Editing an antibody Fv against a Planctomycetales transport-associated protein

The starting design is an antibody Fv, a paired heavy-chain and light-chain variable domain, and it has no reliably predicted position on its target. That target is a transport-associated protein from Planctomycetales, possibly a single domain of it. All structures and binding effects here are computed, and none is an experimental finding.

Target sequence: MQTLEVTLEERIGVAADDNPYLNGQAISLDNTSQRVVVRGVVTSYYEKQMAQETLLRIDGVESVENHLEVMRRRAR

Starting design: VH: EVQLVESGGGLVQPGGSLRLSCAASGYTFSDYNIHWVRQAPGKGLEWVGYNDKEDGEANYNEKFKGRFTISSDKSKNTAYLQMNSLRAEDTAVYYCSRAPSSHSLDYWGQGTLVTVSS VL: DIQMTQSPSSLSASVGDRVTITCRASQAILFFLAWYQQKPGKAPKLLIYSADRLQTGVPSRFSGSGSGTDFTLTISSLQPEDFATYYCQEVFNLPFTFGQGTKVEIK

Residues are numbered sequentially along each chain, without an antibody numbering scheme. Each candidate is built on the best design so far, called the baseline, and compared with it.

The first candidate changes heavy-chain glutamate 54 to glutamine, and the thing to know about this edit is that it weakens the predicted interaction with the target. It removes a negative charge from CDR-H2 while keeping nearly the same shape. Neither version docks convincingly, so no contact explains the loss, and Glu54 stays.

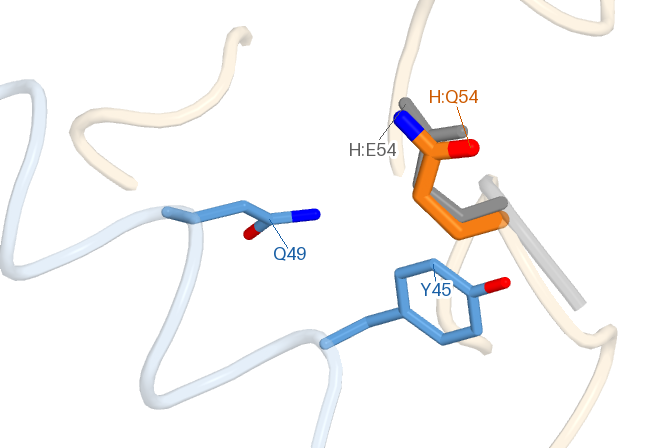
Heavy-chain glutamate 54 to glutamine beside target Tyr45 and Gln49, with the old side chain in gray, the new in orange and target residues in blue. The close-ups each come from a single predicted structure, whose polar contacts are dashed; only those that persist from model to model count as bonds in the text.

With heavy-chain serine 101 to threonine, the binder is predicted to bind about as tightly as before. Threonine keeps the hydroxyl and adds a methyl group in CDR-H3. Where the baseline has no dependable contacts, Thr101 rests against target Gln49 and Glu53 and hydrogen-bonds to the latter. A hydroxyl suits that carboxylate, but with no clear gain the baseline keeps serine.

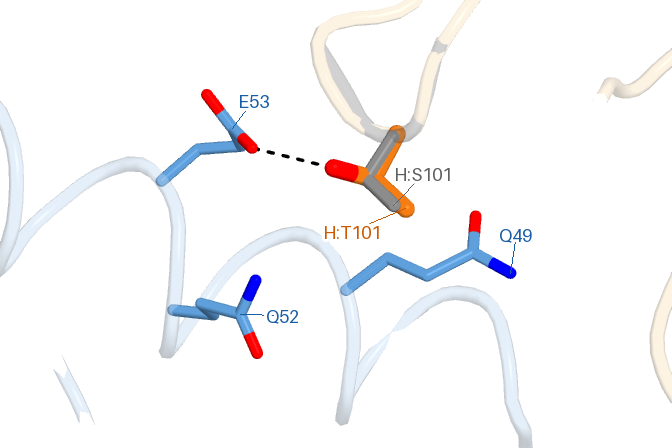
Heavy-chain serine 101 to threonine, with target Gln49, Gln52 and Glu53.

Light-chain phenylalanine 32 to leucine comes paired with light-chain asparagine 93 to histidine; predicted affinity falls relative to the baseline. CDR-L1 loses an aromatic ring and CDR-L3 gains one. The binder's placement remains uncertain and neither edit can be singled out, so both are dropped.

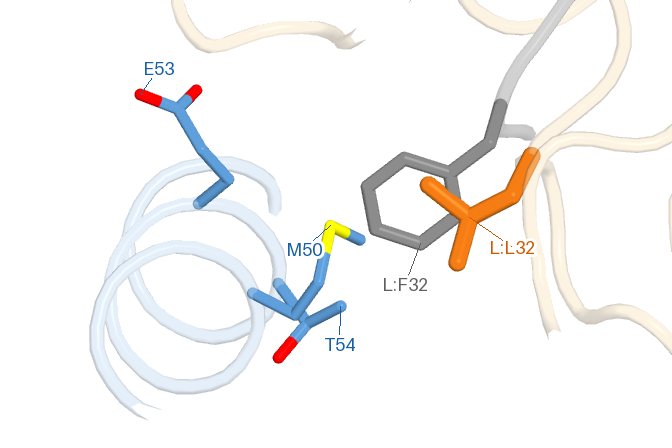
Light-chain phenylalanine 32 to leucine, with target Met50, Glu53 and Thr54.

Changing light-chain valine 91 to tyrosine and light-chain leucine 94 to tyrosine weakens the modelled interaction. Two aliphatic side chains in CDR-L3 become larger rings with polar tips. Crowding is possible, but there is no trustworthy complex in which to check, and the baseline stands.

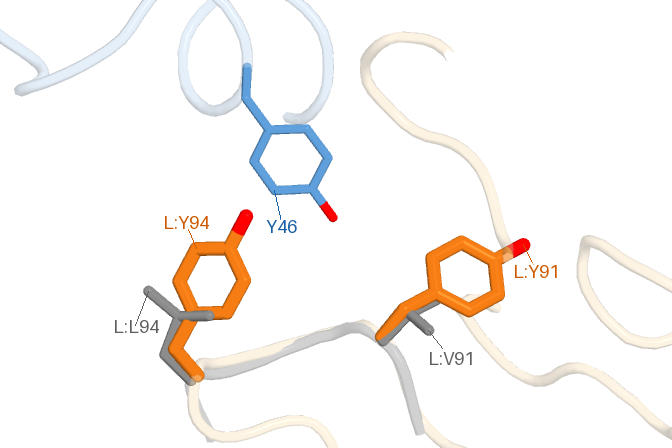
Light-chain valine 91 to tyrosine and leucine 94 to tyrosine near target Tyr46, with the old binder laid onto the new pose.

With heavy-chain aspartate 52 to threonine and heavy-chain histidine 103 to methionine, the binder is expected to bind less tightly. CDR-H2 gives up a charge, and CDR-H3 trades a hydrogen-bonding ring for a flexible, nonpolar chain. No reliable contacts show which matters, and neither edit is kept.

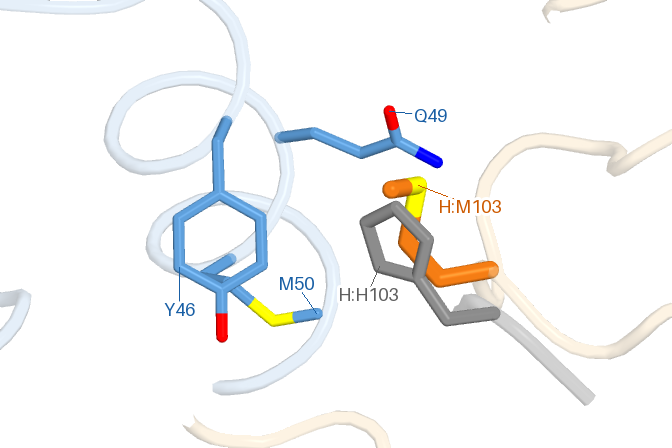
Heavy-chain histidine 103 to methionine, with target Tyr46, Gln49 and Met50.

The next candidate takes light-chain serine 50 to valine; computed affinity decreases. A small polar residue in CDR-L2 becomes branched and hydrophobic. The lost hydroxyl or the added bulk could be responsible, though the unsettled pose cannot tell us. Ser50 remains.

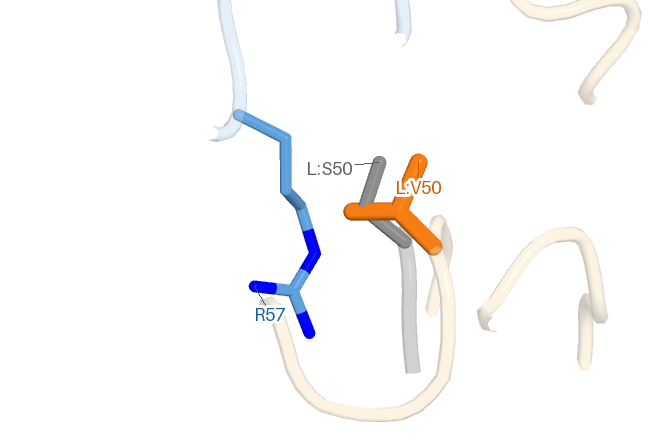
Light-chain serine 50 to valine, with target Arg57.

The thing to know about heavy-chain serine 102 to asparagine, made with light-chain phenylalanine 31 to tyrosine, is that the pair weakens predicted binding. Both are modest changes, an amide in CDR-H3 and an extra hydroxyl in CDR-L1. Docking is still too uncertain to supply a reason, and both are set aside.

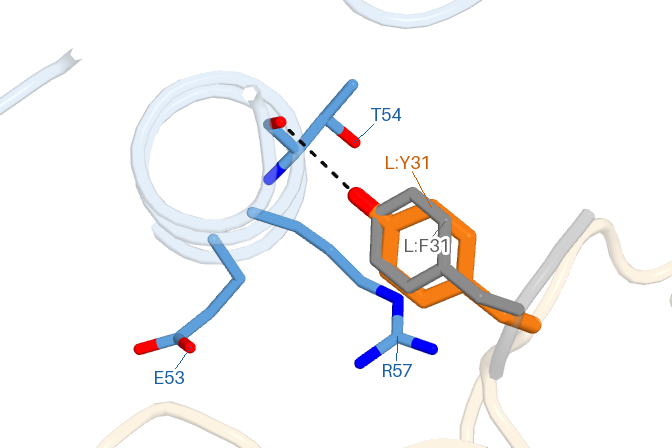
Light-chain phenylalanine 31 to tyrosine, with target Glu53, Thr54 and Arg57.

With light-chain phenylalanine 32 to tyrosine and light-chain phenylalanine 92 to leucine, the modelled binder holds the target less tightly. One ring becomes more polar and the other is removed, without a definite pose emerging. As with the earlier leucine at position 32, a second edit clouds the cause. Both phenylalanines stay.

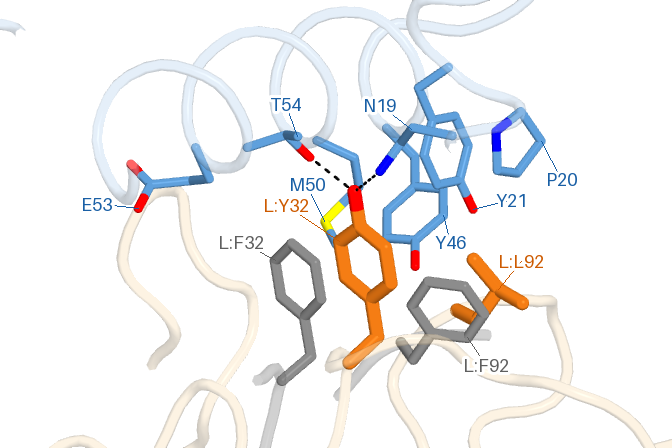
Light-chain phenylalanine 92 to leucine and phenylalanine 32 to tyrosine, with target residues including Pro20, Tyr21, Met50 and Glu53.

Light-chain arginine 53 to aspartate is tried alone; predicted affinity drops below the baseline. The edit reverses a charge in CDR-L2 and shortens the side chain considerably. Neither form has credible contacts to account for the result, and Arg53 is retained.

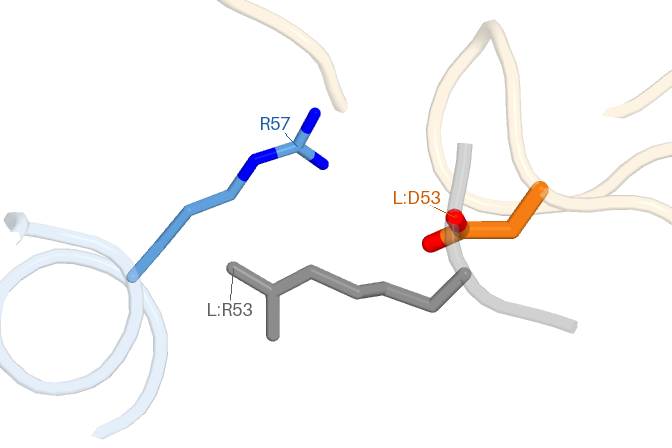
Light-chain arginine 53 to aspartate, with target Arg57.

Turning light-chain phenylalanine 31 to lysine weakens the computed interaction. A flat hydrophobic ring in CDR-L1 becomes a flexible, positively charged chain. Together with the tyrosine candidate, this may suggest a preference for phenylalanine here, although no secure pose backs that up. The baseline is unchanged.

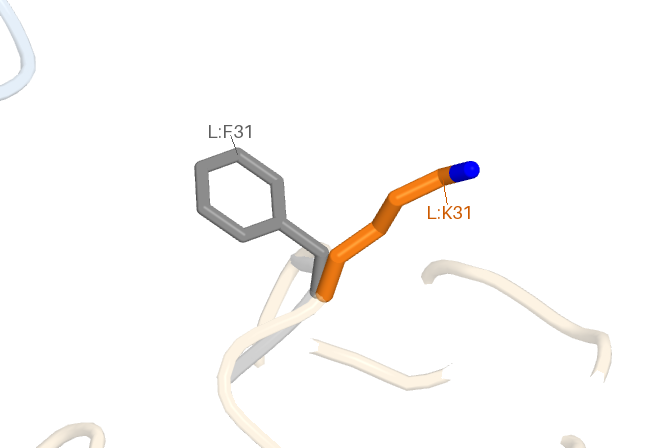
Light-chain phenylalanine 31 to lysine, with the old binder laid onto the new pose and no target residue near enough to draw.

With heavy-chain aspartate 55 to leucine and light-chain serine 50 to alanine, the binder is predicted to bind less tightly. Both edits strip away polar groups, a carboxylate in CDR-H2 and a hydroxyl in CDR-L2. The binder still finds no clear seat, so the cause is unresolved and both are discarded.

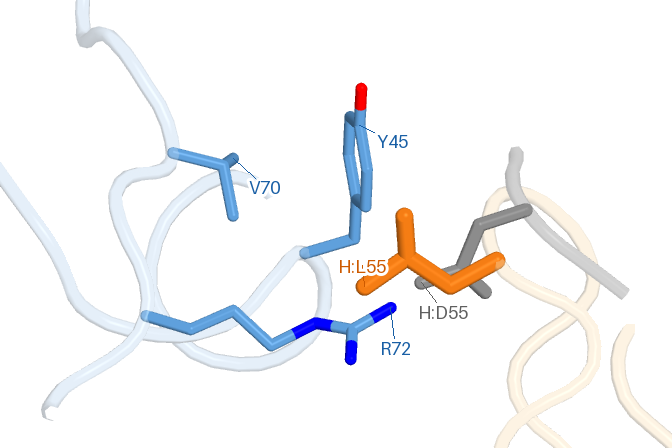
Heavy-chain aspartate 55 to leucine, with target Tyr45, Val70 and Arg72.

Another candidate changes heavy-chain asparagine 33 to arginine; modelled affinity declines. A short neutral side chain in CDR-H1 becomes long and positive. Arginine can form salt bridges but needs room and a well-placed partner, and the uncertain docking establishes neither. Asn33 stays.

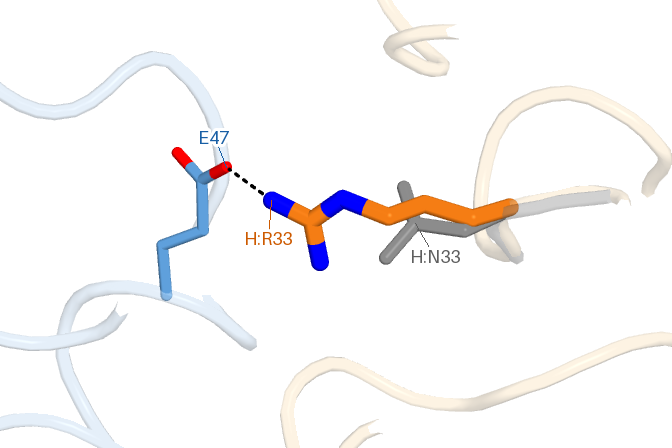
Heavy-chain asparagine 33 to arginine near target Glu47, with the old binder laid onto the new pose.

The thing to know about heavy-chain aspartate 52 to glycine, combined with light-chain arginine 53 to isoleucine, is that it weakens the predicted interaction. Each chain loses a charge, and glycine may also loosen CDR-H2. With no firm placement to interpret, the loss is unexplained, and the starting design remains the baseline.

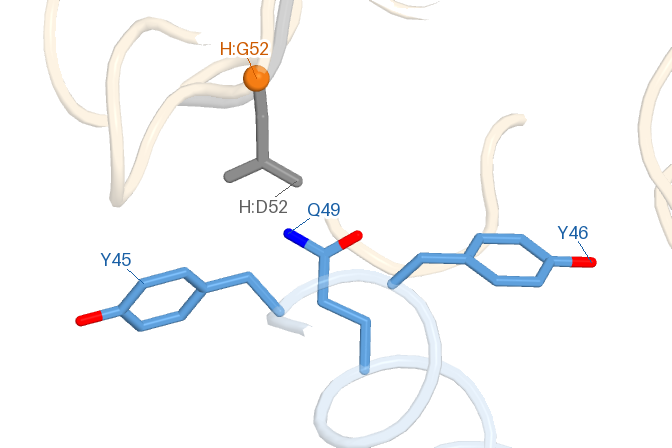
Heavy-chain aspartate 52 to glycine, with target Tyr45, Tyr46 and Gln49.

With heavy-chain proline 100 to alanine and light-chain asparagine 93 to lysine, the binder is predicted to bind far more tightly. It now settles into a credible pose, with a backbone hydrogen bond linking Lys93 in CDR-L3 to target Tyr46. Ala100 in CDR-H3 makes no consistent contact with the target.

A backbone bond says little about the value of lysine's charge, and alanine could act indirectly, since removing proline frees a loop to take other shapes. Both edits may therefore work through loop conformation, but neither is tested alone and the credit stays shared. The pair becomes the new baseline.

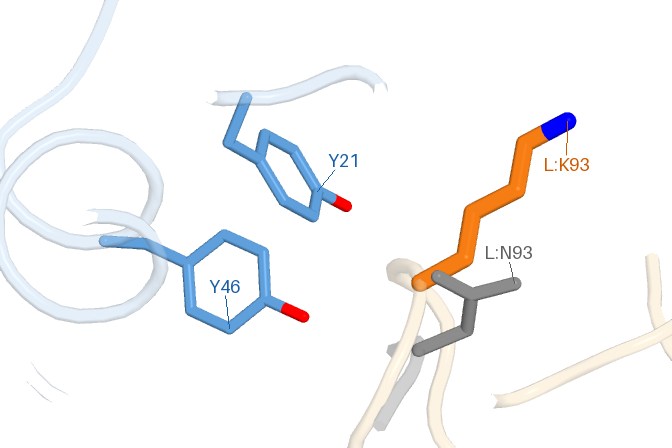
Light-chain asparagine 93 to lysine, with target Tyr21 and Tyr46.

The following candidate takes light-chain arginine 53 to glutamine and light-chain lysine 93 to tryptophan; predicted affinity falls far below the new baseline. Arg53 sits close to target Arg57 in the baseline, so a neutral residue might seem a way to ease repulsion. However, the pose itself becomes unreliable, and the backbone bond from position 93 to target Tyr46 can no longer be counted on. Bulky tryptophan may disturb CDR-L3, or Arg53 may matter in some unseen way, as every candidate replacing it has fared worse. Both edits are rejected.

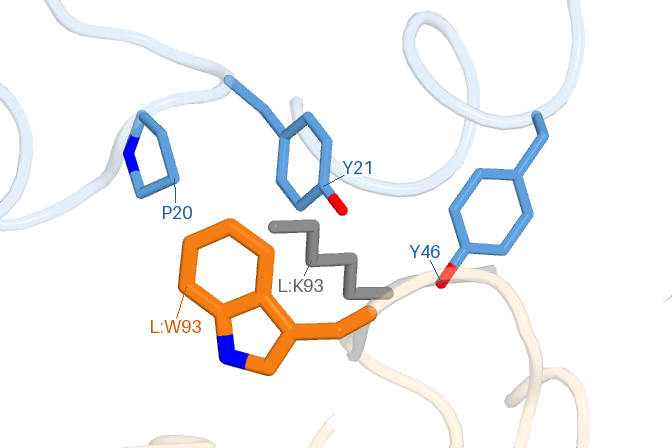
Light-chain lysine 93 to tryptophan, with target Pro20, Tyr21 and Tyr46.

The thing to know about light-chain phenylalanine 96 to proline is that it strengthens the predicted interaction. Phe96 in CDR-L3 lies against target Tyr46, whereas the smaller proline only grazes it. Other residues take up the contact: heavy-chain Tyr50 now leans on target Tyr46, and heavy-chain His103 hydrogen-bonds to that residue's backbone. Light-chain Phe92 loses its backbone hydrogen bond to target Tyr46 but gains contact with target Met50.

A plausible reading is that removing the ring lets the target tyrosine settle between the two chains, perhaps helped by proline stiffening the loop. An edit can give up its own contact and still benefit the modelled interface. Pro96 joins the baseline.

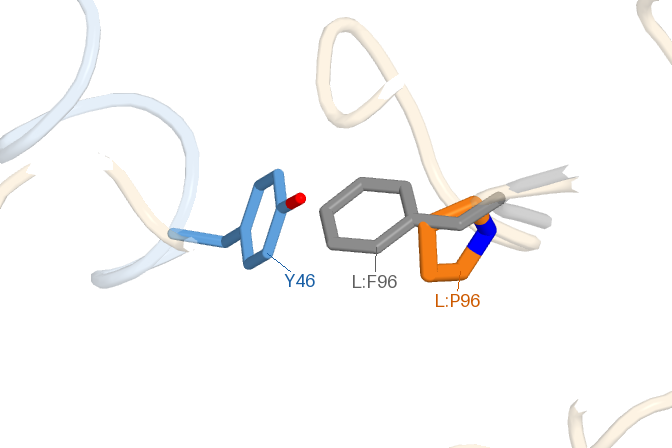
Light-chain phenylalanine 96 to proline, with target Tyr46.

With light-chain phenylalanine 31 to tryptophan and light-chain aspartate 52 to tryptophan, the binder is expected to bind far less tightly. Trp31 covers target Thr54 and Arg57, the same residues as Phe31. Asp52, however, forms a salt bridge with target Arg57, and Trp52 hardly reaches that residue. The backbone hydrogen bond between light-chain Ser50 and target Arg57 also goes, as does the close approach of light-chain Arg53.

Losing the charge pair is the likeliest cause, apparently outweighing any relief from repulsion, though the larger ring at position 31 may contribute. Neither edit is carried forward.

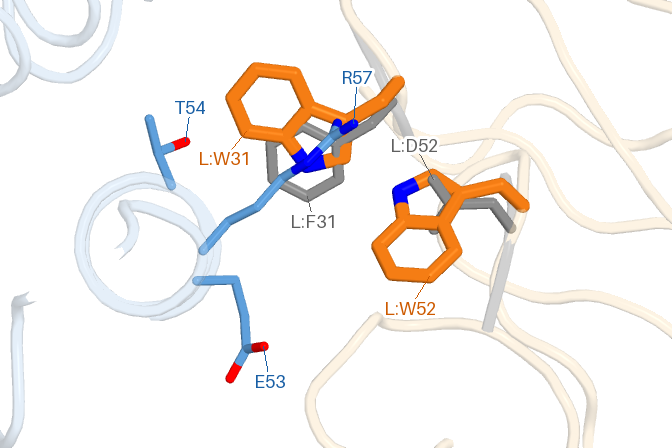
Light-chain phenylalanine 31 to tryptophan and aspartate 52 to tryptophan, with target Glu53, Thr54 and Arg57.

The best design overall therefore carries heavy-chain proline 100 to alanine, light-chain asparagine 93 to lysine and light-chain phenylalanine 96 to proline. Its predicted binding is far better than the start's, and its modelled interface is moderately confident.

Final design: VH: EVQLVESGGGLVQPGGSLRLSCAASGYTFSDYNIHWVRQAPGKGLEWVGYNDKEDGEANYNEKFKGRFTISSDKSKNTAYLQMNSLRAEDTAVYYCSRAASSHSLDYWGQGTLVTVSS VL: DIQMTQSPSSLSASVGDRVTITCRASQAILFFLAWYQQKPGKAPKLLIYSADRLQTGVPSRFSGSGSGTDFTLTISSLQPEDFATYYCQEVFKLPPTFGQGTKVEIK

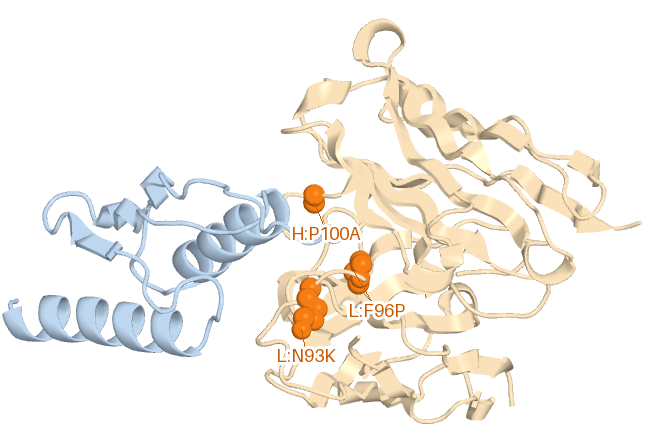
The whole final complex, with the target in pale blue, the binder in pale orange and side chains that differ from the start as orange spheres.

The predictions favor a binder that surrounds Tyr46 on the target's largely helical site. Heavy-chain Tyr50 and His103 and light-chain Leu94 supply ring and aliphatic surfaces around it, with hydrogen bonds from heavy-chain His103 and the backbone of light-chain Val91. Proline is preferred to phenylalanine at light-chain 96, and heavy-chain Ala100 and light-chain Lys93 are best kept together, although neither is a steady contact in the final model.

Hydrophobic light-chain residues cover the neighboring surface. Phe92 meets target Pro20, Tyr21 and Met50, Phe32 meets target Met50 and Glu53, Phe31 meets target Thr54 and Arg57, and Leu30 meets target Asn19. For the target's charged residues, the models favor complementary partners: light-chain Asp52 for Arg57, heavy-chain Asp55 for Arg72, and a small hydroxyl residue at heavy-chain 101 for Glu53. Heavy-chain Glu54 and Asp55 also lie against target Tyr45, and heavy-chain Glu57 against target Arg72.

The predictions discourage removing those acids at heavy-chain 54 and 55 or light-chain 52, replacing the phenylalanines at light-chain 31, 32 and 92, adding large rings to CDR-L3, or altering light-chain Ser50. They give no support to replacing light-chain Arg53, despite its like-charged neighbor on the target. Many of these cautions come from paired edits or poorly docked candidates, so they are guides to what to preserve and leave the individual causes open.